Researcher: The target is Immunity protein 51, a bacterial protein, with this sequence: MDIKDFEAAIKPFFWVKYEDTFSVCLDAGEYKAAIFDTWEEEGIEGVEGNGYDWESLAIGFLAERPALAGEISFDPEAGMFCAYSSNEAALREFILGFKDAFEIKLR

The starting binder is a nanobody: QVQLVESGGGLVQAGGSLRLSCAASGRTFSIKRMGWFRQAQGKEREFVATIRLDRGNTYYTNSVKGRFTISRDDATNTVYLQMNSLKPEDTAIYYCAAAKRSIFFLALREEGWDYWGQGTQVTVSS

Predicted starting complex, target first:
Amino acid sequence: MDIKDFEAAIKPFFWVKYEDTFSVCLDAGEYKAAIFDTWEEEGIEGVEGNGYDWESLAIGFLAERPALAGEISFDPEAGMFCAYSSNEAALREFILGFKDAFEIKLR
Amino acid sequence: QVQLVESGGGLVQAGGSLRLSCAASGRTFSIKRMGWFRQAQGKEREFVATIRLDRGNTYYTNSVKGRFTISRDDATNTVYLQMNSLKPEDTAIYYCAAAKRSIFFLALREEGWDYWGQGTQVTVSS
């Protein structure tokens, strides 16, 4: 998958490179609160859909994927989710799988 | 406003160590991230290391990874850069920086930082 096709596939997440470290980021609010509404239905309270909430969702996704989890670091703030890795293939696998997983739930 | 003052620079032999300090003063409660940049003569200022003050996350440029350690003193508004196994290519003016936002990818660029120190010279002789 070339870079333009990849960047389109991960929207509204965006991709950033620095040296051999890659980041995938999301402005909080780019996905509507619907995914976090499913958390409230499951009894998780205080969820606002901020960058920290997205981190929690990503950690949940990675819980069954320990090899992948070991490659991914997080550095979010309230306004933005951010995950990064020096392993480009792992971060690509993460974001494509993560996006697919929660888009299935939104359907 | 925030003022940053670096200290600890100097001349050292290759393989040696130095510890840089950066004392922050003023409205420091607004600072979310601090870091170090360096500028070798004739080159652009480049990212070295950053620490996120609320979570303690650290990140290093590849050329210093494993040799440099950024840390902070919880009792003061001081950030340190412990530089071990120094090489001649580490010779530069080292600048402390502070940011009101903690956005990770911006911390790797000069434009992501709100306050800058005056710089301290580090010279590593071969």
């Amino acid at each position: 998958m070339d870079i333009k096709d990849f960047e389109a596939a991960i929207k509204p997440f965006f991709w950033v490179k620095y040296e051999d470290t890659f980041s995938v980021c999301l402005d909080a609010g780019e996905y509507k609160a619907a995914i976090f509404d499913t958390w409230e239905e499951e009894g998780i309270e205080g969820v606002e859909g901020n960058g920290y909430d997205w981190e929690s969702l990503a950690i949940g996704f990675l819980a069954e994927r320990p090899a992948l989890a070991g490659e991914i670091s997080f550095d979010p703030e309230a306004g933005m989710f951010c995950a990064y890795s020096s392993n480009e293939a792992a971060l690509r696998e993460f974001i494509l799988g993560f996006k697919d997983a929660f888009e299935i739930k939104l359907r | 406003q925030v003022q940053l003052v670096e200290s600890g620079g100097g001349l050292v032999q290759a393989g040696g160590s130095l510890r840089l300090s950066c004392a922050a003063s003023g409205r420091t409660f607004s600072i979310k991230r601090m870091g170090w940049f360096r500028q070798a003569q004739g080159k652009e200022r480049e990212f070295v290391a950053t620490i996120r003050l609320d979570r303690g996350n650290t990140y290093y440029t590849n050329s210093v990874k494993g040799r440099f350690t950024i840390s902070r003193d919880d009792a003061t508004n001081t950030v340190y850069l412990q530089m071990n196994s120094l090489k001649p290519e580490d010779t530069a003016i080292y600048y402390c920086a502070a940011a009101k936002r903690s956005i990770f990818f911006l911390a790797l660029r000069e434009e992501g930082w709100d306050y800058w120190g005056q710089g301290t010279q580090v010279t590593v002789s071969s």

How does it sit?

Modeller: All structures and binding effects here are computed, not measured, and numbering runs sequentially along each chain. The binder's R33 in CDR1 and R52 in CDR2 form salt bridges with the target's D75, while R55 pairs with the target's helical E55. From CDR3, F104 and F105 cover the target's strands, and R101 and I103 meet its loop residue E77. The binder's F47, Y59 and L108 gather around the target's Y18, and framework residues T61 and N62 hydrogen-bond to the target's nearby E19 and D20.

Researcher: What happens with Y59→T in CDR2, plus I103→Y and L108→H in CDR3?

Modeller: This mutant comes out ahead in the prediction and becomes the working design. T59 gives up the tyrosine's contacts with the target's Y18 and T21. Y103 keeps the target's E77 and also reaches M80, plausibly because its ring offers more surface. H108 stays against the target's Y18, which gains a hydrogen bond from the binder's T61. No single replacement can take the credit.

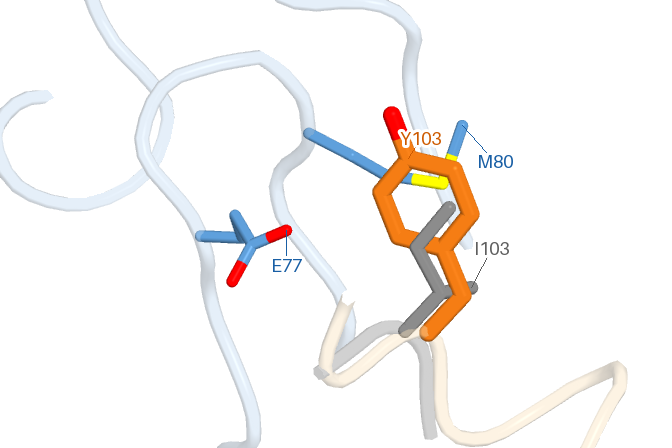
I103→Y beside the target's E77 and M80, with the old side chain gray, the new one orange and target residues blue. Only one of the repeated predictions is pictured each time, with dashes for its possible hydrogen bonds; the discussion ignores those that don't recur across predictions.

Researcher: And F104→R, in CDR3?

Modeller: The predicted effect is neutral, so F104 stays. Arginine still lies against the target's D75, C82 and Y84 and adds a salt bridge to D75, but loses the ring's packing with T21 and S23. Gain and loss may cancel.

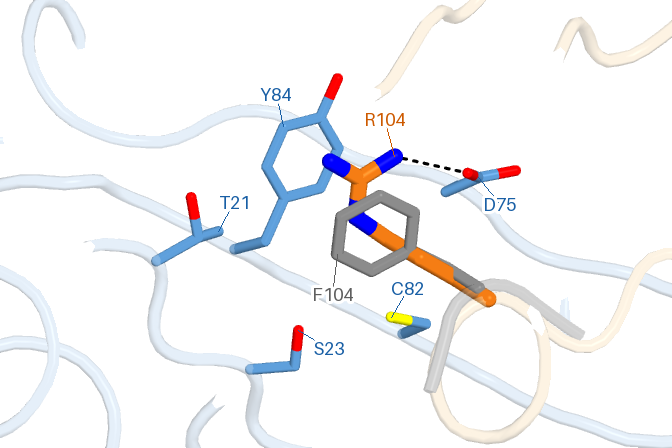
F104→R with the target's T21, S23, D75, C82 and Y84.

Researcher: How about R55→Y in CDR2, with S102→Y and H108→L in CDR3?

Modeller: That is expected to be a much weaker binder, with no reliable placement on the target. R55 pairs with the target's E55 and rests against P76, and tyrosine cannot supply that charge. S102 bonds to the target's E77 through its backbone, and H108 meets Y18. The lost salt bridge is a suspect, though an unproven one.

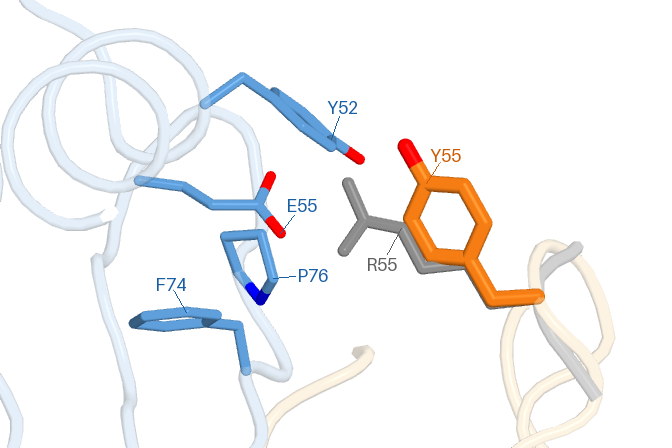
R55→Y laid onto the earlier design's pose, near the target's Y52, E55, F74 and P76.

Researcher: What about R101→Y, Y103→L and F104→S, all in CDR3?

Modeller: The mutant falls far behind in the prediction, and its pose is uncertain. R101 only grazes the target's E77, but Y103 covers E77 and M80, and F104 spans a patch including C82 and Y84. Shrinking both rings probably removes much of that packing.

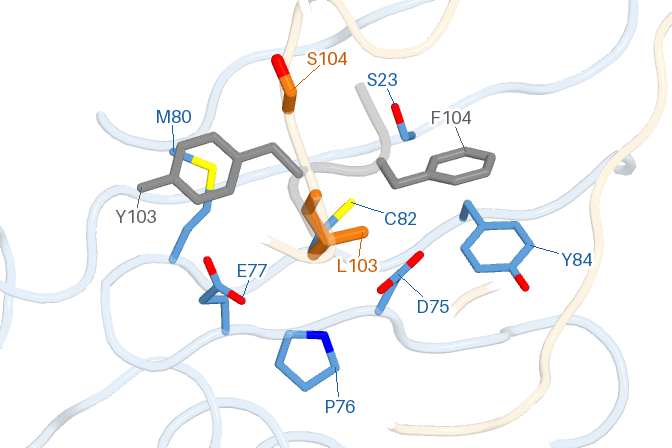
Y103→L and F104→S laid onto the earlier design's pose, near the target's D75, E77, M80, C82 and Y84.

Researcher: Suppose CDR2 takes R52→M, R55→F and N57→R.

Modeller: The predicted effect is strongly negative, and no dependable complex emerges. R52 ordinarily bonds to the target's Y52, D75 and P76 backbone, and N57 to its Y84 and F74 backbone. Methionine and phenylalanine cannot form the salt bridges to D75 and E55, and a new arginine at 57 apparently does not compensate.

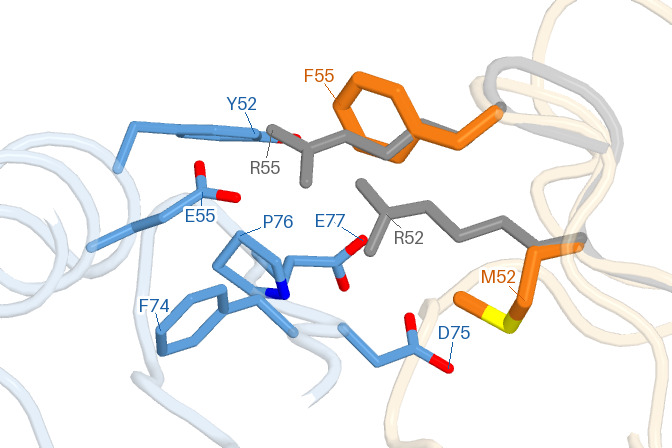
R52→M and R55→F laid onto the earlier design's pose, near the target's Y52, E55, D75 and P76.

Researcher: And K32→N in CDR1, together with R52→I and H108→M?

Modeller: Much weaker binding is expected, without a trustworthy pose. K32 has no lasting contact to lose, and methionine at 108 would replace a ring beside the target's Y18. I suspect I52 most, since it offers the target's D75 neither charge nor hydrogen bonds.

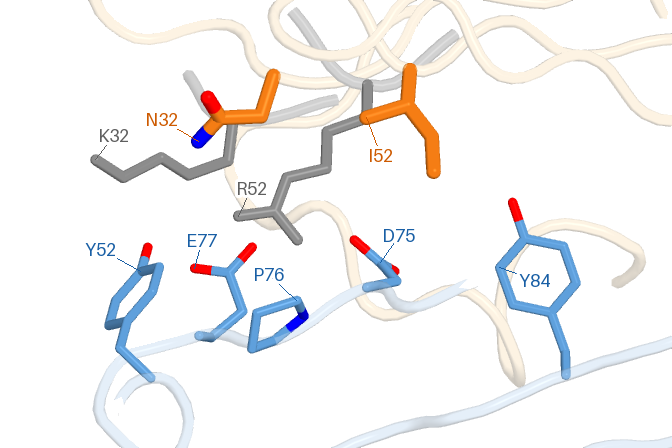
R52→I and K32→N, with the target's Y52, D75, P76, E77 and Y84.

Researcher: What do D54→E and R55→L in CDR2 do alongside R101→F?

Modeller: They come out far behind in the prediction, leaving the binder's position unresolved. D54 only brushes the target's Y52, as R101 does E77. Replacing both arginines removes positive charge facing an acidic surface, including the partner of the target's E55, which may explain the drop.

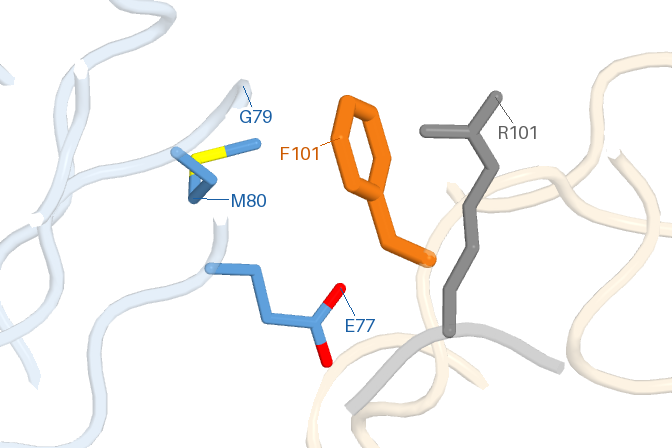
R101→F near the target's E77, G79 and M80.

Researcher: How do R52→N, N57→L and F104→S fare?

Modeller: The predicted effect is sharply negative, with no convincing fit. Asparagine is shorter than R52 and uncharged, leucine lacks the polar group of N57, and serine covers little of the space F104 fills. All of these positions lie around the target's D75, so the losses may compound.

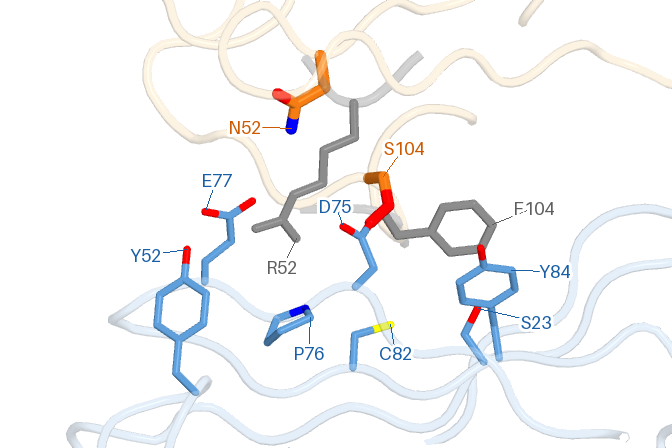
F104→S and R52→N, with the target's S23, Y52, D75, C82 and Y84.

Researcher: And N57→F, R101→K and Y103→F?

Modeller: This mutant is expected to be a far weaker binder, and it has no settled pose. Lysine keeps the charge near the target's E77, and F103 keeps a ring for M80. The bigger chemical change is F57, which trades hydrogen bonding to the target's F74 and Y84 for bulk, but its share is not isolated.

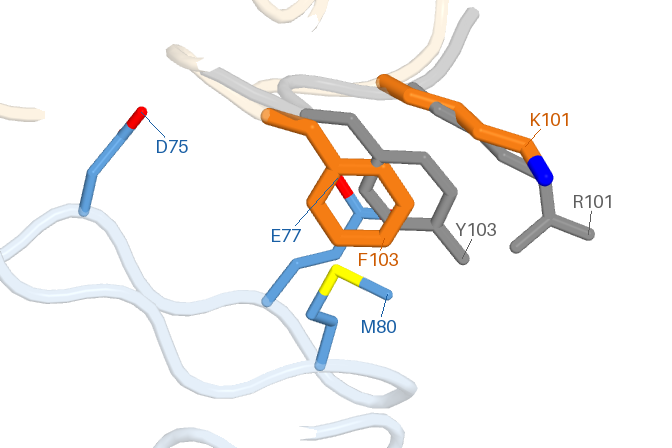
Y103→F and R101→K near the target's D75, E77 and M80.

Researcher: What does H108→F do alone?

Modeller: It is expected to give a stronger binder, and F108 enters the working design. Both side chains lie against the target's Y18, so no new partner explains the gain. A larger, less polar ring probably suits that tyrosine better than histidine does.

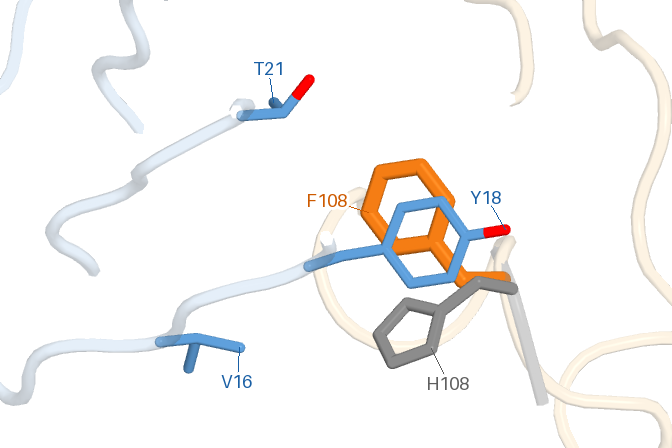
H108→F with the target's V16, Y18 and T21.

Researcher: From there, what about N57→I, T59→Y and R101→S?

Modeller: The prediction puts this mutant far behind, with no reliable docking arrangement. Isoleucine cannot make the side-chain hydrogen bonds of N57, while T59 and R101 have only glancing contact with the target's T21 and E77, respectively. Those contacts alone do not explain so large a drop.

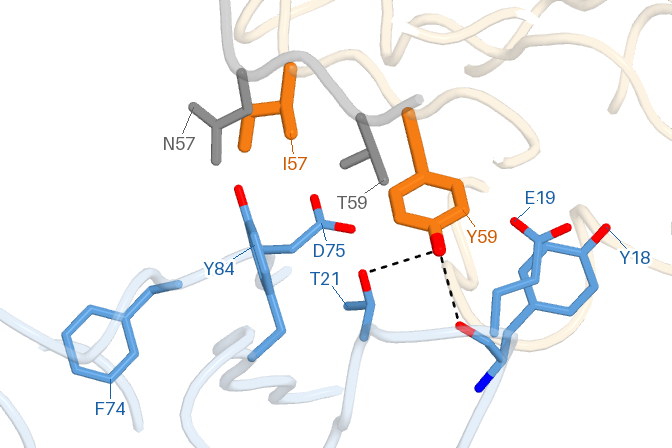
N57→I and T59→Y near the target's Y18, E19, T21, F74, D75 and Y84.

Researcher: And F104→D, F105→R and F108→L in CDR3?

Modeller: The predicted effect is heavily negative, and the pose is in doubt. Aspartate at 104 would put negative charge beside the target's D75. Arginine at 105 would bring a charge to the mostly nonpolar patch of the target's F14, V16, C25 and M80, and L108 removes the ring beside Y18. Any of these could contribute.

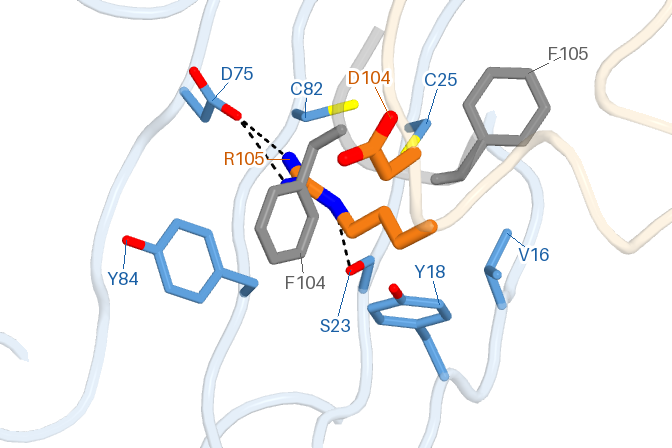
F105→R and F104→D, with the target's V16, S23, C25, D75, C82 and Y84.

Researcher: What about R101→S by itself?

Modeller: It is expected to be a weaker binder. Either residue merely skims the target's E77, but contacts shift elsewhere. The binder's R33 and R52 lose their salt bridges to D75, and R52 loses its bond to the target's Y52. New bonds from R52 and Y103 to the target's backbone apparently do not make up for that. R101 may therefore support the interface indirectly.

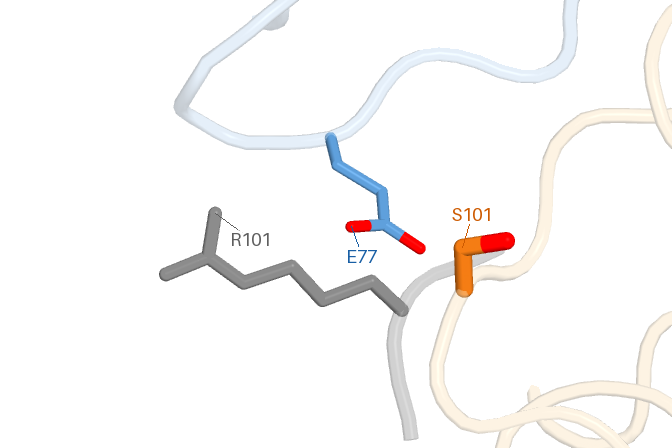
R101→S beside the target's E77.

Researcher: And N57→I by itself?

Modeller: That comes out behind in the prediction. The hydrogen bonds to the target's Y84 and F74 backbone disappear, and isoleucine sits only loosely against F74, D75 and Y84. In this setting it seems to surrender polar contacts without gaining useful packing.

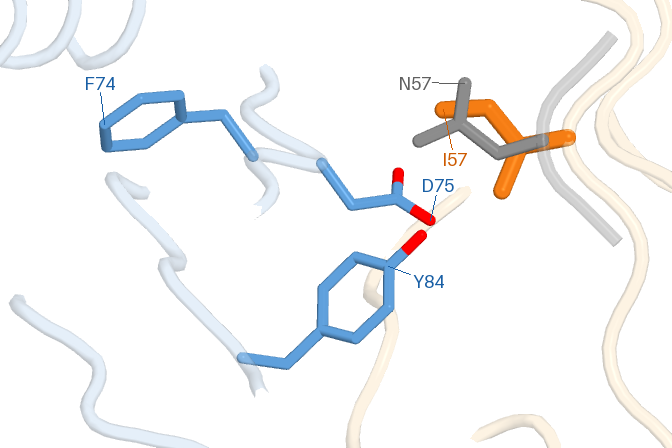
N57→I with the target's F74, D75 and Y84.

Researcher: How does R52→L fare?

Modeller: Its predicted effect is negative. Leucine rests against the target's D75 but loses the salt bridge and the bonds to Y52 and P76. The binder's R55, S102 and Y103 pick up contacts along that loop, while F104 loses its packing with the target's S23, D75 and C82. This suggests R52 also helps seat CDR3.

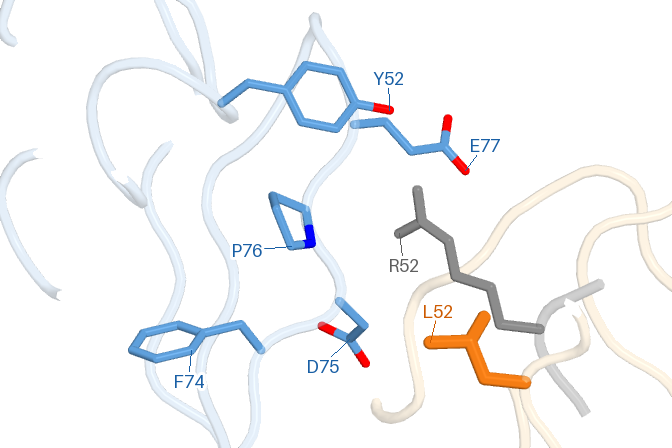
R52→L with the target's Y52, F74, D75, P76 and E77.

Researcher: What about N57→I and T59→Y with R109→G in CDR3?

Modeller: Weaker binding is expected. Y59 regains its packing with the target's Y18 and T21 and a hydrogen bond to T21, but I57 makes only faint contact, and the binder's F104 slips off T21 and S23. Position 109 has no persistent target contact with either residue. The restored tyrosine seems insufficient to offset the other changes.

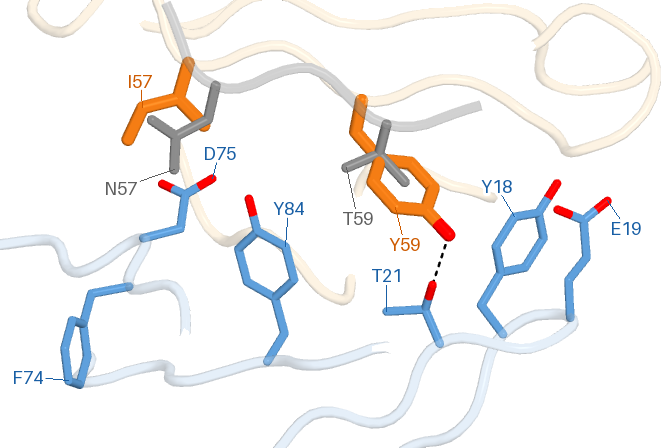
N57→I and T59→Y, with the target's Y18, E19, T21, F74, D75 and Y84.

Researcher: And R52→N, N57→I and F104→W?

Modeller: This mutant lands far behind in the prediction, with no credible pose. It removes the R52 salt bridge to the target's D75 and the polar group of N57, both changes of a kind predicted to be costly alone. Tryptophan might crowd the patch around the target's C82 and Y84, but its effect cannot be separated.

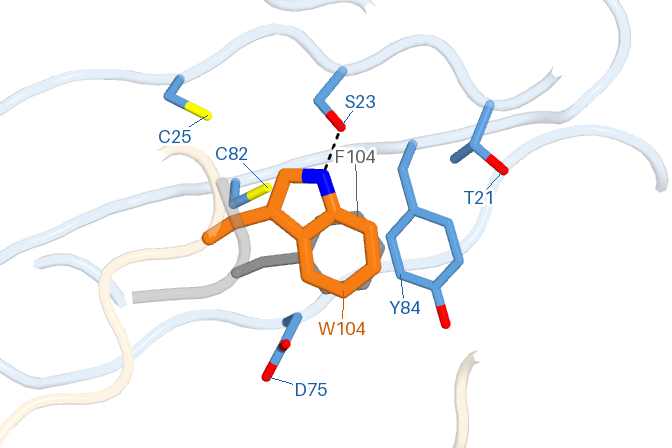
F104→W near the target's T21, S23, C25, D75, C82 and Y84.

Researcher: What happens with N57→I, T59→Y and F104→R?

Modeller: The mutant comes out ahead in the prediction and becomes the working design. R104 keeps the packing with the target's D75, C82 and Y84, forms a salt bridge to D75, and hydrogen-bonds to T21 and S23. I57 now lies against D75, Y59 covers Y18 and T21 and bonds to E19, and F108 also reaches T21. The binder's T61 loses its bond to Y18, S102 its bond to E77, and F105 its contact with C25.

Alone, N57→I is predicted to hurt, and F104→R is neutral in the earlier design with H108. The benefit therefore seems to depend on the combination, perhaps because these neighbours let arginine reach new partners.

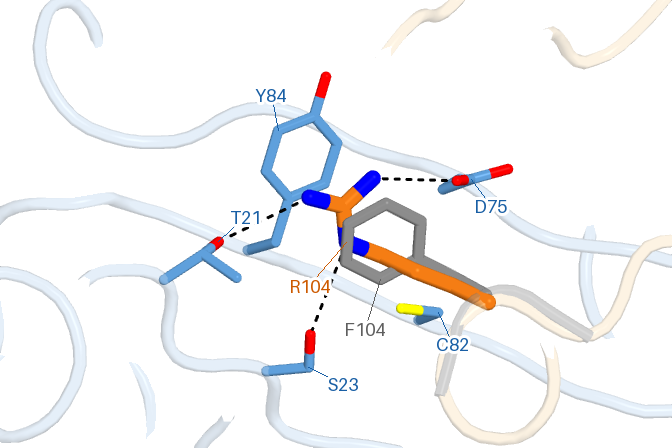
F104→R with the target's T21, S23, D75, C82 and Y84.

Researcher: Which design is best overall?

Modeller: That one, which is expected to be a much stronger binder than the start and has a confidently predicted interface. It carries N57→I, I103→Y, F104→R and L108→F, with the original tyrosine back at 59.

Its sequence is: QVQLVESGGGLVQAGGSLRLSCAASGRTFSIKRMGWFRQAQGKEREFVATIRLDRGITYYTNSVKGRFTISRDDATNTVYLQMNSLKPEDTAIYYCAAAKRSYRFLAFREEGWDYWGQGTQVTVSS

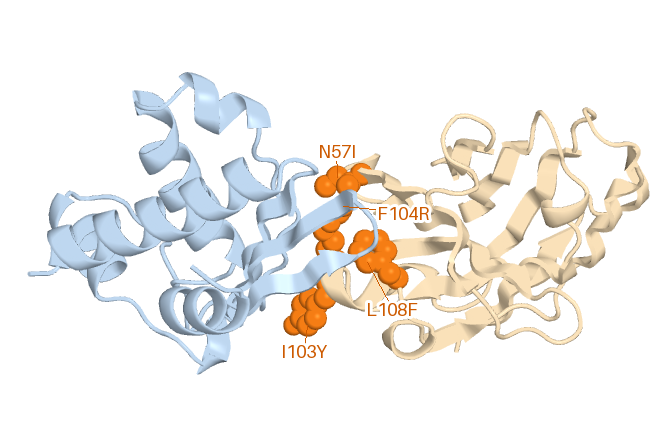
The whole final complex, with the target pale blue, the binder pale orange and side chains that differ from the start as orange spheres.

Researcher: So what does this target want from a binder?

Modeller: The predictions favor positive charge facing its acidic residues: the binder's R33, R52 and R104 around D75, and R55 opposite E55. They also favor keeping R101, despite its slight direct contact. The preferred design covers the target's strands with aromatic rings, placing F47, Y59 and F108 around Y18, F105 on F14, V16 and M80, and Y103 across E77 and M80. Polar T61 and N62 hold the target's E19 and D20.

Position 57 depends on its surroundings: asparagine is favored alongside F104, and isoleucine comes out ahead only with Y59 and R104. The predictions argue against removing the arginines at 52 and 101. On evidence from combined replacements only, they also discourage losing R55, putting a small or acidic residue at 104, or placing a charge at 105.